# Tuning a nanobody against ApaG

Our target was the Co2+/Mg2+ efflux protein ApaG from Kordiimonas.

Target sequence: MINHEETLMDGVLTFSDVTDGIRVSVQSYFLEGQSTPENGQFIWAYRIQIDNESTQTVRLLRRHWIITEGDGRVKEVTGDGVIGEQPHIEPGGRYIYTSGSPLGQPSGFMKGSYIMEDMNGQEFSVKIPTFSLDSPYSSRRIN

Starting nanobody, numbered sequentially along the chain: EVQLVESGGGVVQPGGSLRLSCVASRITYILLNVAWYRQTPGNQRDWLATIFLDIATYYADSVKGRFTVSRDNAKNTVYLQMNSLRPEDTALYYCRDRNRDYWGQGTLVTVSS

The predicted pose of the binder on its target:
Amino acid sequence: MINHEETLMDGVLTFSDVTDGIRVSVQSYFLEGQSTPENGQFIWAYRIQIDNESTQTVRLLRRHWIITEGDGRVKEVTGDGVIGEQPHIEPGGRYIYTSGSPLGQPSGFMKGSYIMEDMNGQEFSVKIPTFSLDSPYSSRRIN
Amino acid sequence: EVQLVESGGGVVQPGGSLRLSCVASRITYILLNVAWYRQTPGNQRDWLATIFLDIATYYADSVKGRFTVSRDNAKNTVYLQMNSLRPEDTALYYCRDRNRDYWGQGTLVTVSS
Repeated sequence: MINHEETLMDGVLTFSDVTDGIRVSVQSYFLEGQSTPENGQFIWAYRIQIDNESTQTVRLLRRHWIITEGDGRVKEVTGDGVIGEQPHIEPGGRYIYTSGSPLGQPSGFMKGSYIMEDMNGQEFSVKIPTFSLDSPYSSRRIN
Repeated sequence: EVQLVESGGGVVQPGGSLRLSCVASRITYILLNVAWYRQTPGNQRDWLATIFLDIATYYADSVKGRFTVSRDNAKNTVYLQMNSLRPEDTALYYCRDRNRDYWGQGTLVTVSS
């Protein structure tokens, strides 16, 4: 299953990692119009591209996020699939999606993993690279 | 503690339409990532559609072209518009917050002639 309508943006900072031939690339961007900094609500979108550079079809089963806020607080999110879907990604295939995360701080970072399933039903973990969540408010409340 | 609340279910004839709504029990909880599911007796919950704010939408093949998920950001409300309903769409419909994995109690949709 390939989402041909979405792409990563050229010239935007991209974080990437490869596990067992599966490449995970992430771009994030601050959503100023959706954030209310005066109320301590800061919102980012992140776009994730998963490239299957292996020789087997894989299925994304579950996700695990570890989210660290600028004050050092850590929260975890686990769940089935991404966006509610457990896509199959064929060799040479690509899956891309956009989602988001709120923080109570003007900065932080995210990392995590996907649990994939190979053609034999064997589960394996794929790293999601650590990526920063930066905003104009992160150090001095820059307008 | 946050619960999601679905509404808008009911009885309709085949070919009819319904619009479901999903809100959070606390008005300050922002619904960023919401997915819709349905469940018939004896079966697992089936994913239907997901929305991230008003920016990105995703659909299961079984409902593409008939169902539309949308969001009113100002009202912090997510909708599922269901058109061309069929008897096999009869189910309990749930919304799910994908950020904290909160679920609603469900709203029943019955499609019968």

All the structures and binding outcomes here were computed, and none was measured.

## Round 1: N33Y

We began in the nanobody's CDR1 with N33Y, and the modelled interface deteriorated sharply. N33 had hydrogen-bonded to the target's S99 and the backbone of G100, whereas the tyrosine variant could not be placed with confidence. A large ring probably could not fit where the small amide had. The starting sequence remained our working design.

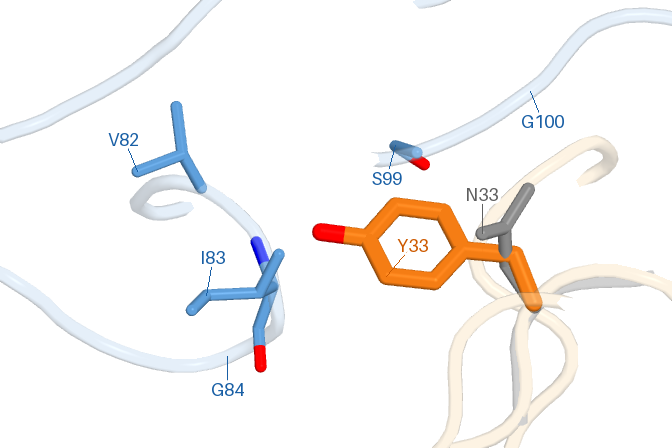
N33Y laid onto the earlier pose near target I83, S99 and G100, with the old side chain gray, the new one orange and target residues blue. In every panel, a dashed line is a polar contact in that particular model; the discussion ignores those that don't recur across predictions.

## Round 2: F52Q and Y58N

Next came F52Q and Y58N in CDR2, and predicted binding was far weaker. F52 had rested against the target's L31, A45 and T98 to G100. Y58 had touched target I83 and Y97 and hydrogen-bonded to E6 and the T98 backbone. Trading both rings for amides left no reliable pose, though we could not divide the blame.

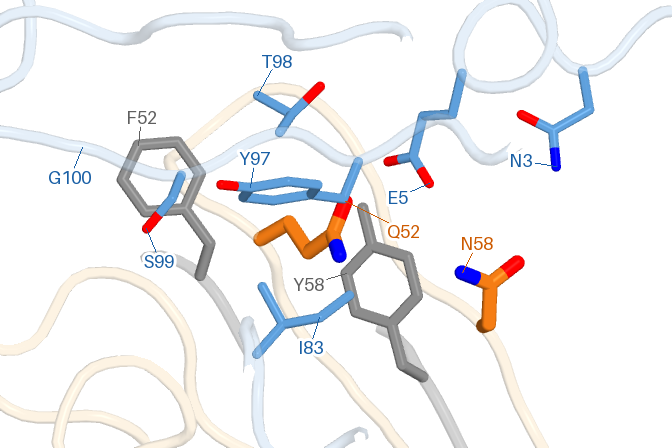
F52Q and Y58N with target I83, Y97, T98, S99 and G100.

## Round 3: F52M and A56M

With F52M and A56M, the design ranked much lower and its placement was uncertain. Methionine kept position 52 hydrophobic but lacked a flat face. The nanobody's A56 had only grazed target T98, so a longer chain there might have crowded it. Either change could have been responsible.

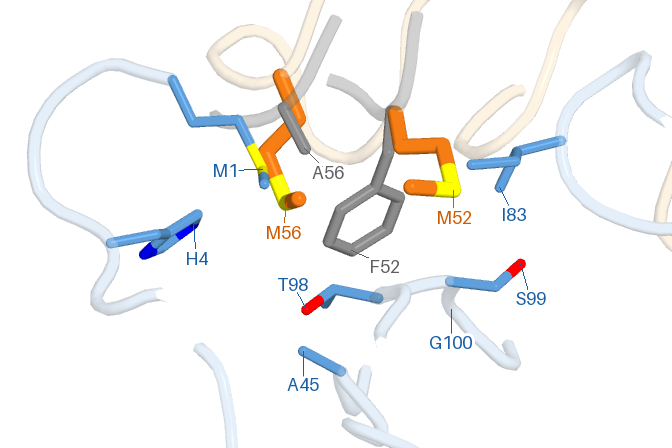
F52M and A56M with target A45, I83, T98, S99 and G100.

## Round 4: F52P

F52P on its own was predicted to diminish binding greatly. No convincing complex emerged. Proline likely could not cover the target surface from L31 and A45 across to G100, and it may also have strained the nanobody's backbone.

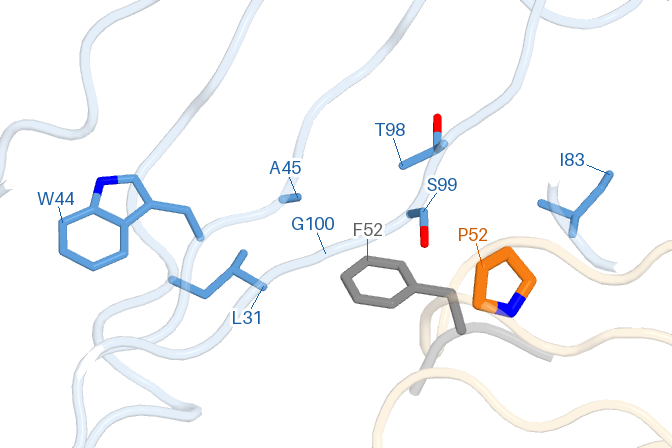
F52P laid onto the earlier pose near target L31, A45 and T98 to G100.

## Round 5: I30V

Back in CDR1, I30V left predicted binding about the same. Isoleucine had leaned on the target's Q41, and the shorter valine only brushed it. That contact apparently contributed little, and we stayed with I30.

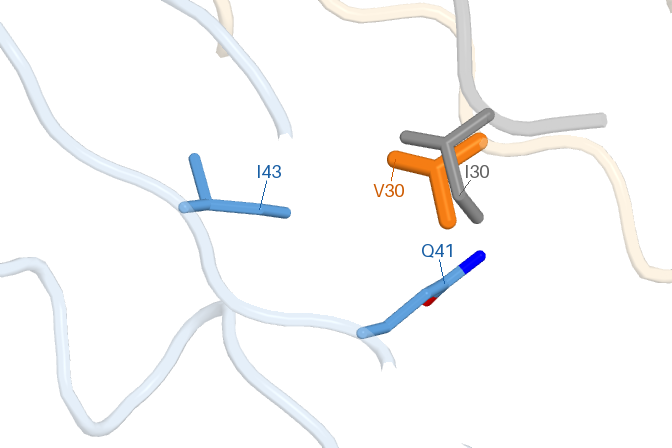
I30V beside target Q41 and I43.

## Round 6: I30Q and F52N

The pair I30Q and F52N was predicted to bind far worse, without a dependable pose. Given round 4, losing the F52 ring was the likelier cause, but the effect of glutamine beside target Q41 remained unknown.

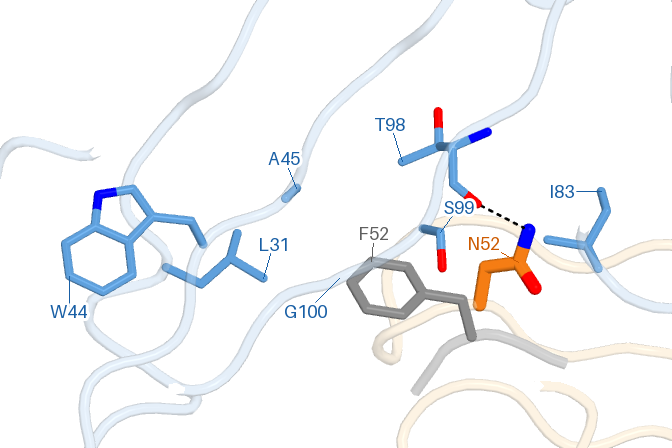
F52N with target L31, A45 and T98 to G100.

## Round 7: F52P and R98L

When F52P was combined with R98L in CDR3, the design ranked lower. Of F52's target partners, proline kept only T98 and S99. The nanobody's L53 left target Q34 for A45 and G100, and its L32 lost S101.

The nanobody's R98 had sat close to the target's R63, a like charge. Leucine removed that pairing, kept the backbone hydrogen bond to R63 and touched I83, but gave up a bond to the D80 backbone. The setback was milder than with F52P alone, so R98L may have compensated in part. It was never tried by itself.

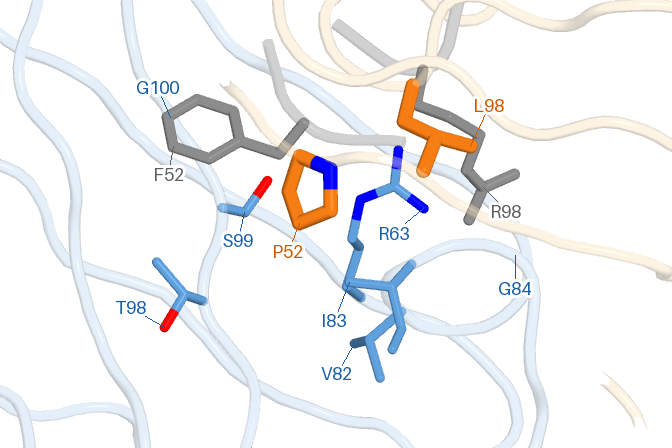
R98L and F52P with target R63, I83, T98, S99 and G100.

## Round 8: L32Y and N33R

The modelled interface deteriorated badly with L32Y and N33R. L32 had nestled against the target's I43, S101 and P102, next to N33's hydrogen bonds. Both replacements were bulkier, so crowding was plausible, but we had no trustworthy pose in which to check it.

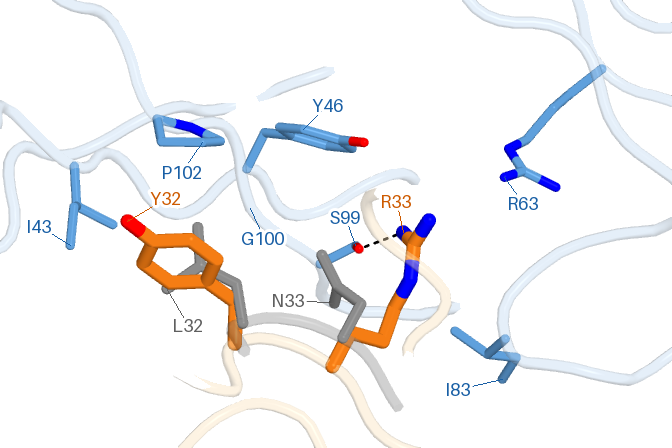
L32Y and N33R with target I43, S99, G100 and P102.

## Round 9: F52Y

F52Y added just a hydroxyl group, yet predicted binding was much weaker and the pose became uncertain. Being aromatic was evidently not enough. The target surface around A45 and G100 seemed to suit phenylalanine's exact shape, perhaps with no room or partner for a polar tip.

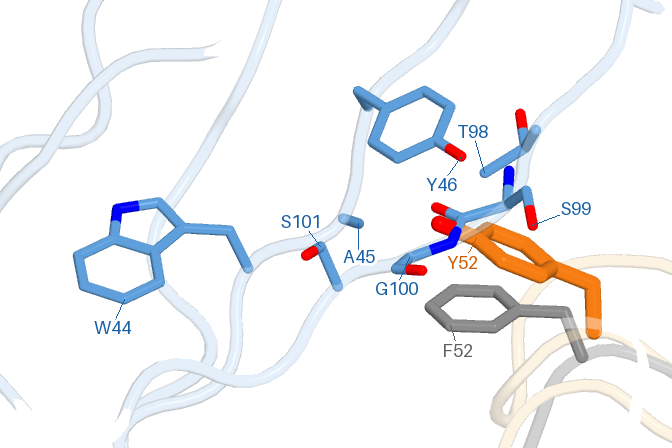
F52Y laid onto the earlier pose near target W44, A45, S99 and G100.

## Round 10: N99T

In CDR3, N99T ranked about level with the working design. Asparagine's hydrogen bond to the target's G100 backbone gave way to threonine's contact with P102. It looked like an even trade, and we kept N99.

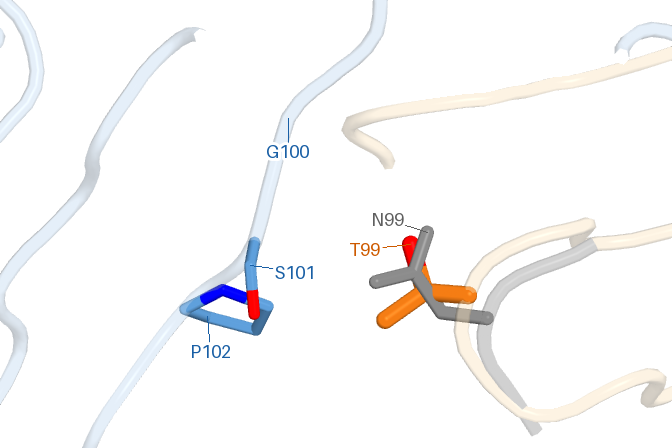
N99T beside target G100, S101 and P102.

## Round 11: L32I and N33Y

Together, L32I and N33Y were predicted to bind much worse, and the nanobody found no clear position on the target. N33Y had done as much alone, so we learned little about isoleucine beside target I43 and P102.

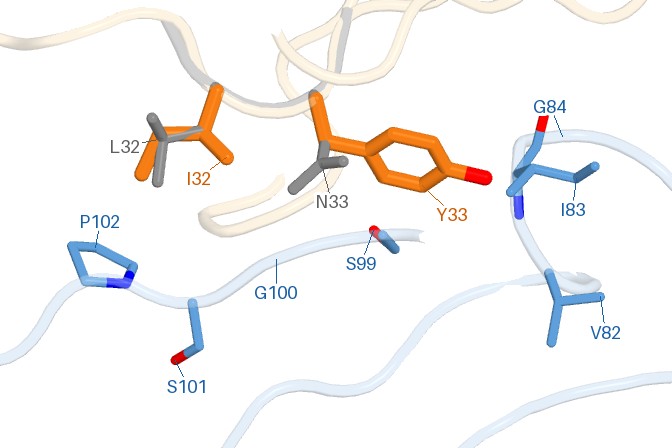
L32I and N33Y laid onto the earlier pose near target I83 and S99 to P102.

## Round 12: N33F

N33F also ranked far lower, again with an unreliable pose. So tyrosine's hydroxyl had probably not been the trouble. Every replacement at 33 had been larger than asparagine, which suggested that target S99 and G100 called for a compact hydrogen-bonding partner.

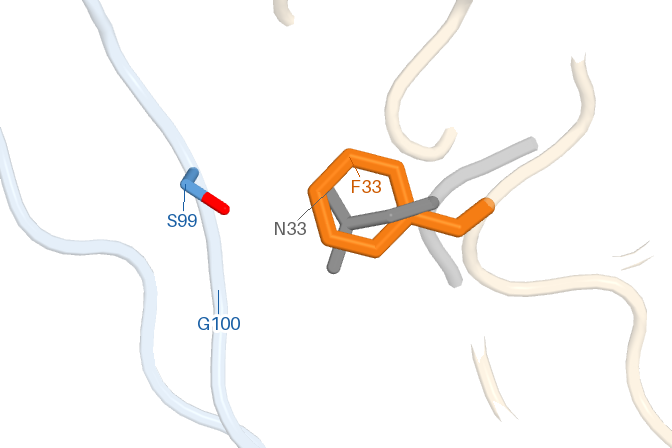
N33F beside target S99 and G100.

## Round 13: I30R

I30R was predicted to boost binding. Where isoleucine had simply touched the target's Q41, arginine hydrogen-bonded to both the side chain and backbone of Q34. Its long reach and donor-rich tip seemed to suit this polar patch, outweighing a lost contact between the nanobody's L32 and target S101. The I30R variant became the working design.

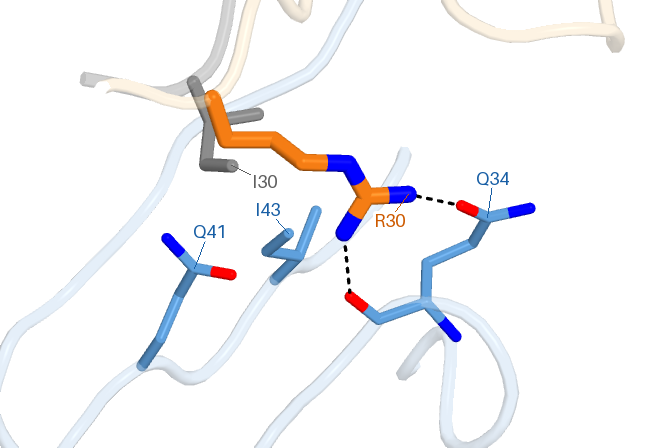
I30R with target Q34, Q41 and I43.

## Round 14: R30Y

From there, R30Y was predicted to bind worse. Tyrosine lay against the target's Q41 and I43, and the nanobody's L32 picked up target G100 and S101, but the hydrogen bonds to Q34 vanished. Extra packing apparently could not replace them, so R30 stayed.

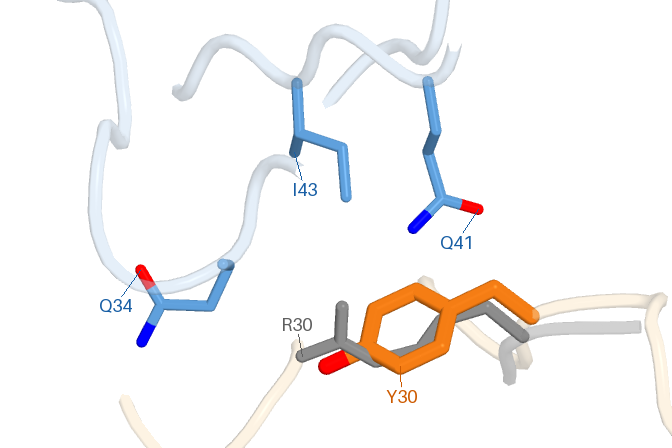
R30Y with target Q34, Q41 and I43.

## Round 15: L53R

With L53R in CDR2, predicted binding was far weaker. Leucine had rested on the target's Q34, the residue that the nanobody's R30 engaged, and the variant gave no credible pose. A long, charged chain right beside F52 may have been hard to accommodate.

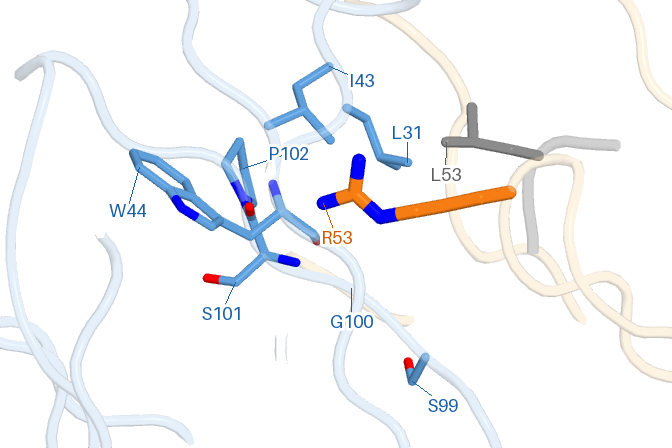
L53R laid onto the earlier pose near target L31, I43 and S99 to P102.

## Round 16: Y58R

Y58R made the modelled interface deteriorate severely. In the working design, Y58 touched the target's N3, I83 and Y97 and hydrogen-bonded to E6 and the T98 backbone. With arginine the pose shifted, and residue 58 instead met target Q34 and bonded to the G33 backbone. The nanobody's R30 and N99 lost their bonds to the target backbone, and F52 lost target T98. We inferred that the tyrosine had helped hold the whole nanobody in register.

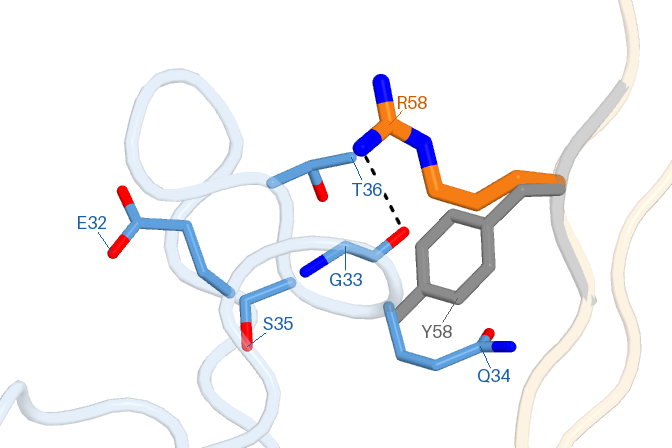
Y58R near target E32, G33, Q34 and S35, with the old binder laid onto the new pose.

## Round 17: L32I and D101E

With L32I in CDR1 and D101E in CDR3, the modelled interface improved. Isoleucine kept leucine's contacts with the target's I43 and P102. The nanobody's D101 had made no lasting contact, but glutamate, one carbon longer, formed a salt bridge with target R63 and touched G79. That salt bridge was the more obvious explanation, although neither change was tested alone. Both entered the working design.

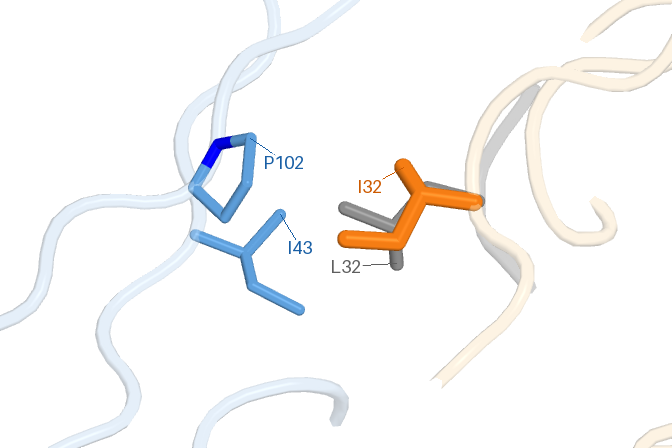
L32I beside target I43 and P102.

## What this target wants from a binder

The best design carried I30R, L32I and D101E, had a confidently modelled interface, and was predicted to bind far better than the start.

Final sequence: EVQLVESGGGVVQPGGSLRLSCVASRITYRLINVAWYRQTPGNQRDWLATIFLDIATYYADSVKGRFTVSRDNAKNTVYLQMNSLRPEDTALYYCRDRNREYWGQGTLVTVSS

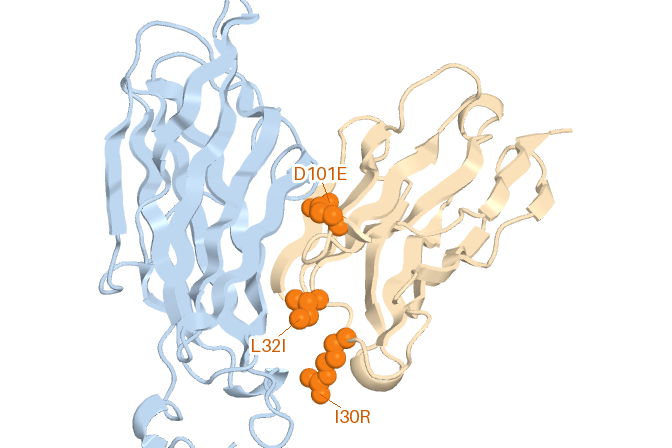
The whole final complex, with the target pale blue, the nanobody pale orange and side chains that differ from the start as orange spheres.

The predictions favored preserving a core around the target's T98 to G100: the small amide of the nanobody's N33, the plain ring of F52, and Y58, which also lay against target I83 and Y97. Leucine was preferred to arginine at 53. The nanobody's W47 and T50 bonded to the target's I83 backbone, but neither was varied.

Around that core, the predictions favored long side chains that could reach polar partners. Arginine served best at nanobody position 30, bonding in the final model to the target's Q34 backbone and Q41. Glutamate at 101 reached target R63, in company with a branched hydrophobic residue at 32 against target I43 and P102. Position 99 accepted asparagine or threonine. The nanobody's R98 and R100 still sat near like charges, target R63 and K75, and whether relieving those alone would help remained open.

What the predictions argued against was bulk at 33, any of the tested substitutes for F52, even tyrosine, and arginine at 53 or 58.